User: Which surface of the target, a lipoyl-binding domain-containing protein from Croceicoccus, does this antibody Fv cover?

Target: MTAVVVPADLWDDGSTAVLGTWLFSDGEQVTEGAIIAEVMRDKASYEIAAPASGTLRTHVAEDDEIALGAAIGTIE

Starting Fv: VH: EVQLVESGGGLVQPGGSLRLSCAASGFTFGEYVIHWVRQAPGKGLEWVAKIDVDDGETYYADSVKGRFTISADTSKNTAYLQMNSLRAEDTAVYYCSRSRERLLSGKLDYWGQGTLVTVSS VL: DIQMTQSPSSLSASVGDRVTITCRASQDIKYYVAWYQQKPGKAPKLLIYSTRKLKSGVPSRFSGSRSGTDFTLTISSLQPEDFATYYCQQAGHNYPWTFGQGTKVEIK

Folding the sequences together gives this model.
């Protein structure tokens, strides 16, 4: 089981981020390296890649705020 | 409940002007981009203009640039499309719609029911 | 500007048929495609965004896929309420946003 975490280097100024889009739904199969989410911070958006292959479990909904370093989901 | 309601359409002669309104409710207006999309009778969809409500940034399709102006009034949760120098080819149903600002892959998730603009002599 | 070339312009199908509609982008647009359904006299409705993600409430018989610059909307088993016109749209961070010309799906 691998956590899906927004990389800390996307947080240059300490602001919070928002989950913009899940490209895969809870329970879907993902392949390592596939883009699975968009995260918005300040004036920019970032693609989040799957850290492993497996079943995606989403922990946050679209438009939810995300704290620095928080897991937004897991790969089982 | 997210709603977008267009108004202000009507019959106008070529060279005339109209102002369309898009009244928004059920969401935080300043977090969205408002779009106008039009559809000529029997034809497909044509994107017209957008305004980012937060910073006022606009963009226009070449077909309307210089003639149409999009604006927003955050105190009224309303966007406007000022249409000047109207031509017969501007005849269409005009829809307003919204997208979440700053998404890499956008989407027009809610649409109004449209308002008809007819440009005819 | 990015052109979206949609095919076919119309098709006839029966309830239960598998229907496939294709859009080709004039340049690479990654996954930045949305699909809309429109019935006569009504506003378009979002079906799919980001190439494959279904909007909440959209039946699972709708799906989207991508191969390079070719994007496909599939209806796995056509239902009576699915007779409509469908539009693809390029919706990236470059404006203007552009639509395909539409595909009318009619009763055979």
């Amino acid at each position: 089981m691998t956590a899906v975490v927004v990389p800390a280097d996307l947080w240059d100024d300490g602001s919070t981020a928002v989950l913009g889009t899940w490209l895969f739904s809870d329970g879907e199969q993902v392949t390592e390296g596939a883009i699975i989410a968009e995260v918005m911070r300040d004036k920019a958006s970032y693609e989040i890649a799957a850290p492993a292959s497996g079943t995606l479990r989403t922990h946050v909904a679209e438009d939810d705020e995300i704290a620095l370093g928080a897991a937004i989901g897991t790969i089982e | 409940e997210v709603q977008l309601v267009e108004s202000g359409g009507g019959l106008v002669q070529p060279g005339g002007s109209l102002r369309l309104s898009c009244a928004a409710s059920g969401f935080t207006f300043g977090e969205y981009v408002i779009h106008w999309v039009r559809q000529a009778p029997g034809k497909g969809l044509e994107w017209v203009a957008k305004i980012d409500v937060d910073d006022g940034e606009t963009y226009y399709a070449d077909s309307v640039k210089g003639r149409f102006t999009i604006s927003a009034d955050t105190s009224k949760n309303t966007a406007y499309l000022q249409m000047n120098s109207l031509r017969a080819e501007d005849t269409a149903v005009y829809y307003c719609s919204r997208s979440r600002e700053r998404l890499l892959s956008g989407k027009l998730d809610y649409w109004g029911q449209g308002t008809l603009v007819t440009v005819s002599s | 500007d990015i052109q979206m070339t949609q095919s076919p312009s119309s098709l006839s199908a029966s309830v239960g048929d598998r229907v496939t509609i294709t859009c080709r982008a004039s340049q690479d647009i990654k996954y930045y495609v949305a699909w809309y359904q429109q019935k006569p006299g009504k506003a378009p409705k979002l079906l799919i965004y980001s190439t494959r993600k279904l909007k909440s409430g959209v039946p699972s018989r709708f799906s989207g896929s991508r191969s390079g610059t070719d994007f496909t909307l599939t209806i796995s088993s056509l239902q009576p309420e699915d007779f409509a016109t469908y539009y693809c749209q390029q919706a990236g961070h470059n404006y203007p946003w552009t639509f395909g010309q539409g595909t009318k799906v009619e009763i055979k």

Reply: It covers a patch of strands and loops rich in acidic residues: Glu28, Glu38, Glu47, Glu62 and Asp63. Among them lie Gly20 through Phe24, Met40, Ser45 and the positively charged Lys43. Binder residues carry H: for the heavy chain or L: for the light, while unprefixed residues are the target's, and numbering runs sequentially along each chain. All structures and binding effects here are computed, so experiments might show something different.

User: Would H:p.Arg102Asp with H:p.Leu104Lys leave the Fv binding any differently from the starting design?

Reply: Yes, more weakly, the predictions say. In CDR-H3, H:Arg102 lies against Lys43 and makes a backbone hydrogen bond to Ser45, whereas aspartate holds no lasting contact. H:Leu104 nestles against Glu38, Ser45 and Glu47, with a backbone hydrogen bond to Glu38, whereas lysine reaches only Met40. Either substitution could be responsible.

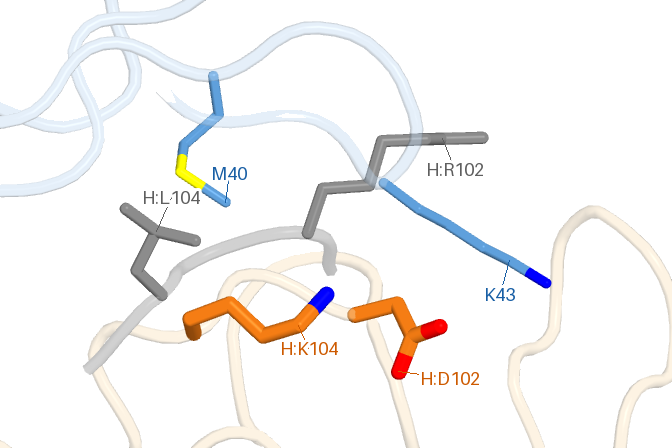
H:p.Arg102Asp and H:p.Leu104Lys near Met40 and Lys43, with the old binder overlaid on the new pose, old side chains gray, new ones orange and target residues blue. These views use one predicted model apiece and draw its polar contacts as dashes; the text counts only contacts that most of the models share.

User: Should I expect H:p.Arg102Trp with L:p.Lys53Phe to boost binding?

Reply: No, expect a large decline. This mutant cannot be placed reliably on the target, so its contacts are unknown. In the running best, L:Lys53 of CDR-L2 forms a salt bridge with Glu62 and a hydrogen bond to the Trp22 backbone. Phenylalanine's side chain can do neither, but the bulky tryptophan may also contribute.

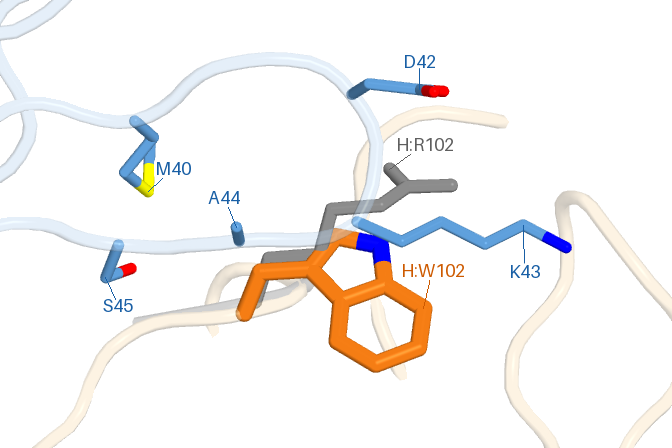
H:p.Arg102Trp with Met40, Lys43 and Ser45.

User: State whether L:p.Tyr31Arg is favourable or unfavourable for binding.

Reply: Unfavourable, as modelled. L:Tyr31 in CDR-L1 rests against Leu23, Glu38 and Glu47 and hydrogen bonds to both glutamates. Arginine keeps the Leu23 contact and forms salt bridges with the glutamates, and H:Ser105 gains a hydrogen bond to Glu38. However, L:Lys30 loses its bridge to Glu47, so the new charge may partly just displace an existing one.

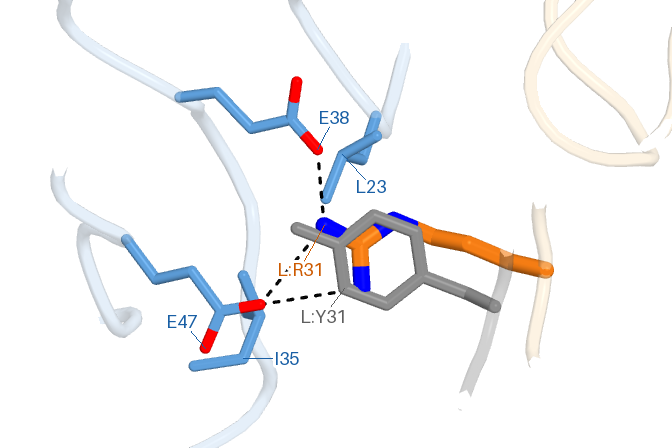
L:p.Tyr31Arg with Leu23, Glu38 and Glu47.

User: How would you describe the impact of L:p.Lys53His on binding?

Reply: Strongly negative, most likely, and no trustworthy pose emerges. Histidine is shorter than lysine and mostly uncharged, so it probably cannot maintain the links to Glu62 and the Trp22 backbone. Losing this lysine could therefore be enough to explain the earlier phenylalanine-containing mutant too.

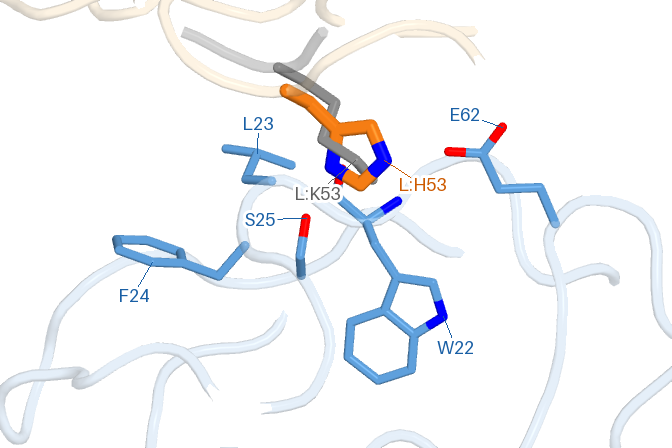
L:p.Lys53His with Trp22 and Glu62.

User: Is the L:p.Tyr49Ser mutant predicted to be an improvement on the running best?

Reply: No, roughly equal. The framework residue L:Tyr49 leans on Thr21 and hydrogen bonds to Glu62, while the small serine makes no persistent contact. Those interactions apparently add little in this setting. The starting design remains the running best.

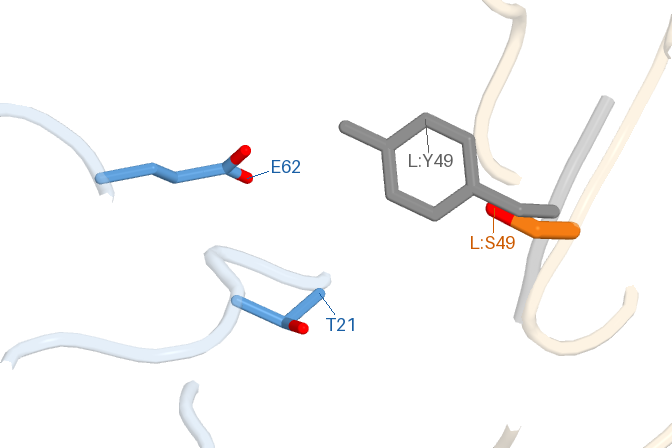
L:p.Tyr49Ser with Thr21 and Glu62.

User: If the binder carried H:p.Arg102Phe, would its binding get stronger?

Reply: Yes, it is predicted to get stronger. Phenylalanine keeps both the contact with Lys43 and the backbone hydrogen bond to Ser45. Plausibly, a neutral ring lies against the lysine without the repulsion that arginine's positive charge brings. This mutant becomes the running best.

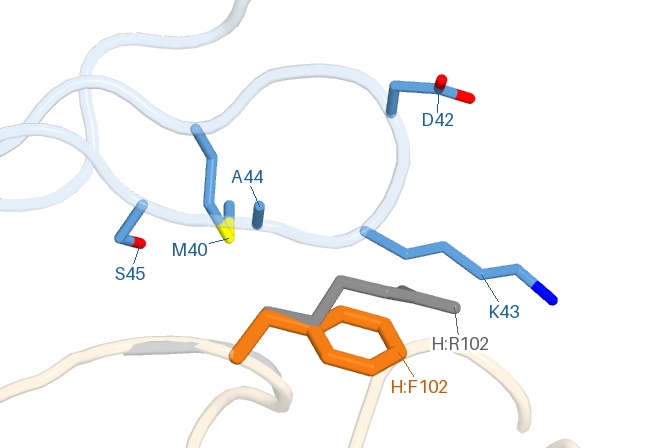
H:p.Arg102Phe with Met40, Lys43 and Ser45.

User: Would L:p.Tyr31Arg, now alongside H:Phe102, leave the Fv binding any differently from the running best?

Reply: Yes, more weakly in the prediction. Salt bridges again replace tyrosine's hydrogen bonds to Glu38 and Glu47, and L:Lys30 again lets go of Glu47. H:Asp55 gains a bridge to Lys43 and H:Ser105 a hydrogen bond to Glu38, yet these additions do not appear to compensate.

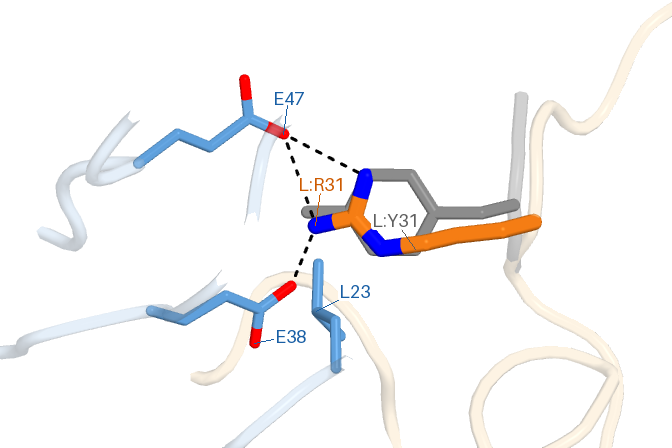
L:p.Tyr31Arg with Leu23, Glu38 and Glu47.

User: Should I expect H:p.Leu103Pro to boost binding?

Reply: No, expect a decline. H:Leu103 covers Gly20 and Met40, and proline stays in touch with neither. Its CDR-H3 neighbours suffer too: H:Arg100 leaves Met40, and the backbone hydrogen bonds from H:Phe102 to Ser45 and H:Leu104 to Glu38 disappear. Proline's constrained backbone probably reshapes the loop, which a new bridge between H:Asp52 and Lys43 does not offset.

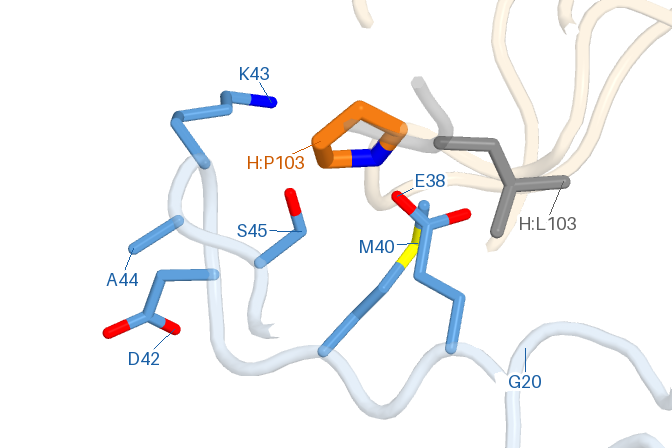
H:p.Leu103Pro with Gly20, Glu38, Met40 and Ser45.

User: State whether H:p.Phe102Tyr with L:p.Tyr31Arg is favourable or unfavourable for binding.

Reply: Unfavourable, by the predictions. H:Tyr102 still meets Lys43 but lacks the backbone hydrogen bond to Ser45. L:Arg31 bridges the glutamates as before, with the same gain at H:Ser105 and loss at L:Lys30. Since that arginine is a predicted setback by itself, the pair says little about the tyrosine.

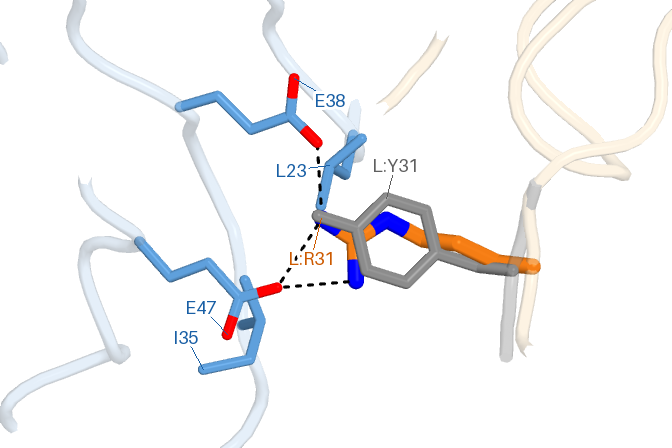
L:p.Tyr31Arg with Leu23, Glu38 and Glu47.

User: How would you describe the impact of H:p.Lys107Arg with L:p.Tyr31Arg on binding?

Reply: Positive, most likely. In CDR-H3, H:Lys107 only forms a salt bridge with Glu62, while arginine keeps it and adds hydrogen bonds to Thr21 and the Gly20 backbone. L:Arg31 bridges Glu38 and Glu47, and H:Ser105 gains its bond to Glu38. Lost are the L:Lys30 bridge, the H:Leu104 backbone bond and the contact of L:Arg52 with Phe24.

Because L:p.Tyr31Arg alone fares worse on the same background, H:Arg107 seems to tip the balance, though the two may cooperate. Both substitutions enter the running best.

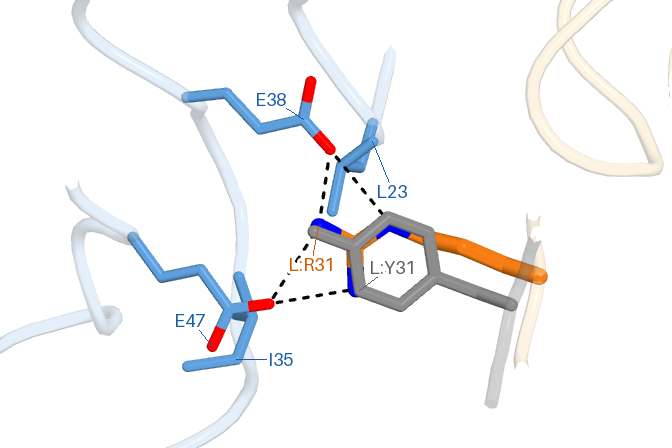
L:p.Tyr31Arg with Leu23, Glu38 and Glu47.

User: Is the H:p.Leu104Val mutant predicted to improve on the running best?

Reply: No, a step backward. Leucine sits snugly against Glu38 and Ser45, which the shorter valine only grazes. H:Phe102 also loses its backbone hydrogen bond to Ser45, although H:Asp55 picks up a bridge to Lys43. Leucine's reach seems to help seat the loop.

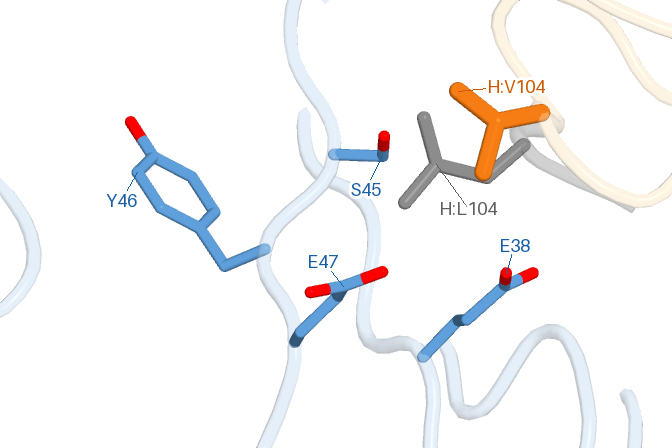
H:p.Leu104Val with Glu38, Ser45 and Glu47.

User: If the binder carried H:p.Arg100Phe, would its binding get stronger?

Reply: No, it is predicted to weaken sharply, and the complex has no dependable arrangement. H:Arg100 lies along Met40 and forms a salt bridge with Asp63. Phenylalanine might suit the methionine but offers the aspartate no partner. The swap that helps beside the basic Lys43 evidently does not transfer to this acidic neighbourhood.

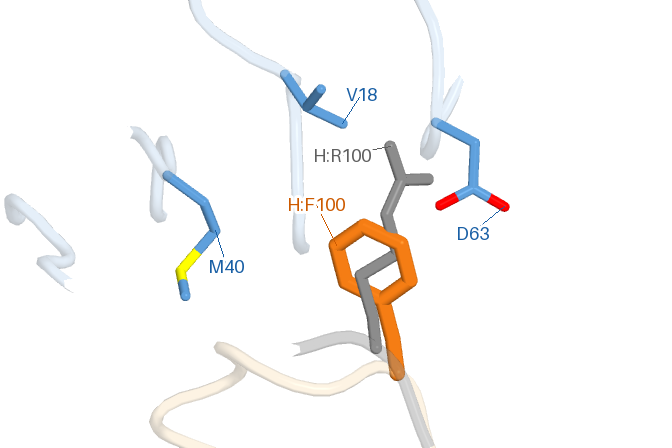
H:p.Arg100Phe with Val18, Met40 and Asp63.

User: Would H:p.Arg107Ser leave the Fv binding any differently from the running best?

Reply: Yes, far more weakly, as computed. Serine retains none of arginine's links to Gly20, Thr21 and Glu62, and L:Tyr49 loses its hold on Glu62 as well. The H:Leu104 backbone bond to Glu38 and the L:Arg52 contact with Phe24 return, to little avail. This position appears to need a long, positive side chain.

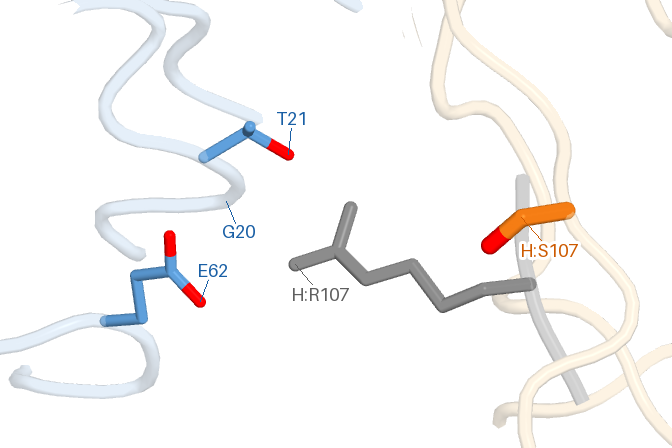
H:p.Arg107Ser with Gly20, Thr21 and Glu62.

User: Should I expect L:p.Arg31Asn with L:p.Tyr49His to boost binding?

Reply: No, expect a steep decline. Asparagine gives up arginine's contacts with Leu23, Glu38 and Glu47, while histidine only brushes Thr21 and Glu62, losing tyrosine's hydrogen bond to the latter. Hydrogen bonds appear from H:Leu104 to Glu38, H:Ser105 to Thr21 and L:Tyr32 to Glu47, without rescuing the mutant. The earlier tolerance of L:Ser49 casts suspicion on L:Asn31, but neither substitution is isolated here.

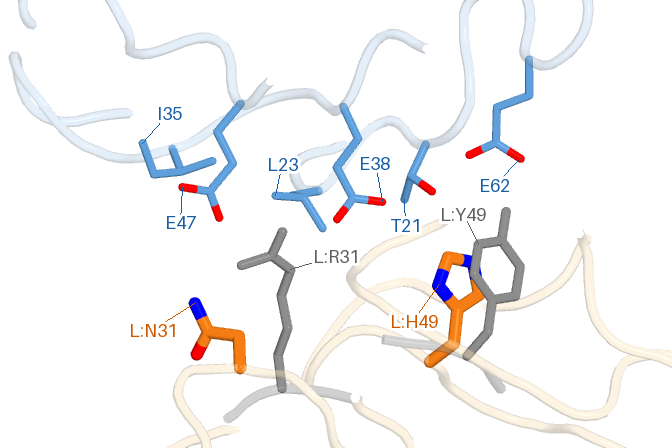
L:p.Arg31Asn and L:p.Tyr49His with Thr21, Leu23, Glu38, Glu47 and Glu62.

User: State whether H:p.Phe102Tyr on its own is favourable or unfavourable for binding.

Reply: Favourable, according to the predictions. Like phenylalanine, tyrosine lies against Lys43, and this time the backbone hydrogen bond to Ser45 survives. The contacts are unchanged, so they do not explain the gain. This mutant becomes the running best.

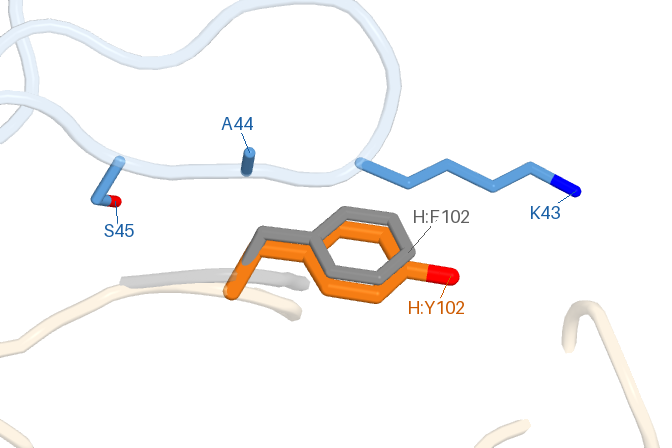
H:p.Phe102Tyr with Lys43, Ala44 and Ser45.

User: How would you describe the impact of H:p.Asp54Gln with L:p.Arg31Glu on binding?

Reply: Very negative, most likely. H:Asp54 in CDR-H2 forms a salt bridge with Lys43, which neutral glutamine scarcely reaches. L:Glu31 keeps the Leu23 contact but loses the bridges to Glu38 and Glu47, and presumably repels both. L:Arg52 also releases Glu28 and the Leu23 backbone, while H:Leu103 and H:Leu104 gain contacts with Glu38. The blame cannot be divided between the substitutions.

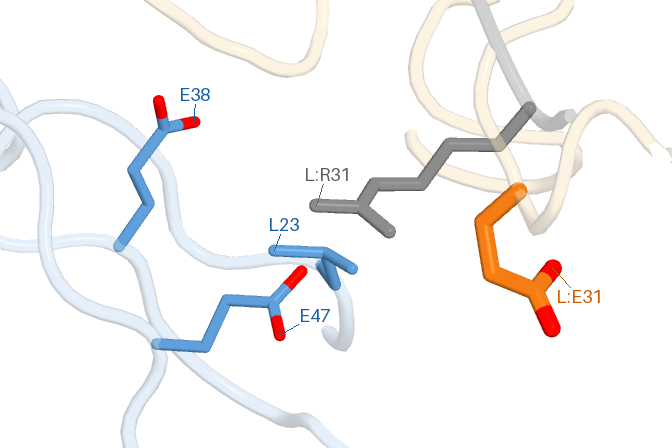
L:p.Arg31Glu with Leu23, Glu38 and Glu47.

User: Which design comes out best overall?

Reply: The one carrying H:p.Arg102Tyr, H:p.Lys107Arg and L:p.Tyr31Arg relative to the start. It is predicted to bind far better than the starting Fv, with a confidently modelled interface.

Final Fv: VH: EVQLVESGGGLVQPGGSLRLSCAASGFTFGEYVIHWVRQAPGKGLEWVAKIDVDDGETYYADSVKGRFTISADTSKNTAYLQMNSLRAEDTAVYYCSRSREYLLSGRLDYWGQGTLVTVSS VL: DIQMTQSPSSLSASVGDRVTITCRASQDIKRYVAWYQQKPGKAPKLLIYSTRKLKSGVPSRFSGSRSGTDFTLTISSLQPEDFATYYCQQAGHNYPWTFGQGTKVEIK

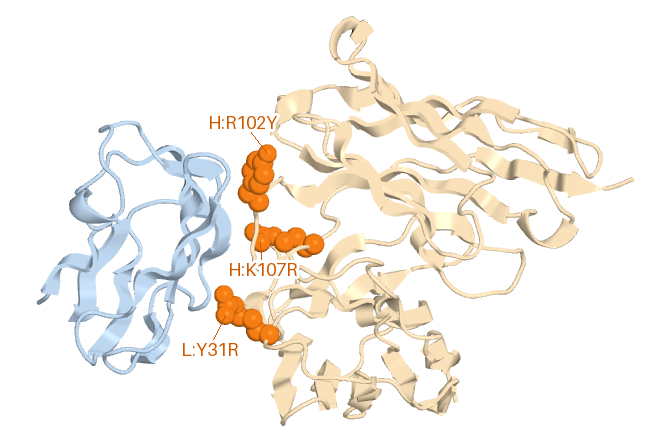
The whole final complex, with the target pale blue, the binder pale orange and side chains that differ from the start as orange spheres.

User: What does this target want from a binder?

Reply: The predictions favour long, positive side chains facing its acidic residues: H:Arg100 at Asp63, and L:Lys53 and H:Arg107 at Glu62, where each also hydrogen bonds to nearby target backbone. Beside Lys43 they favour an aromatic ring at H:102, with tyrosine ahead of phenylalanine. H:Leu103 and H:Leu104 supply close nonpolar contact, the first over Gly20 and Met40, the second against Glu38, Ser45 and Glu47.

H:Asp54 and L:Arg52 bridge Lys43 and Glu28, though neither is varied alone. L:Arg31 complements Glu38 and Glu47 but features in an improvement only together with H:Arg107, so extra salt bridges are no guarantee. L:Tyr49 looks dispensable, at least in the starting design.

The predictions argue against removing the positive charges at H:100, H:107 or L:53, putting proline at H:103, or shortening H:Leu104. Less certainly, since the evidence comes from paired substitutions, they also disfavour a small neutral or an acidic residue at L:31.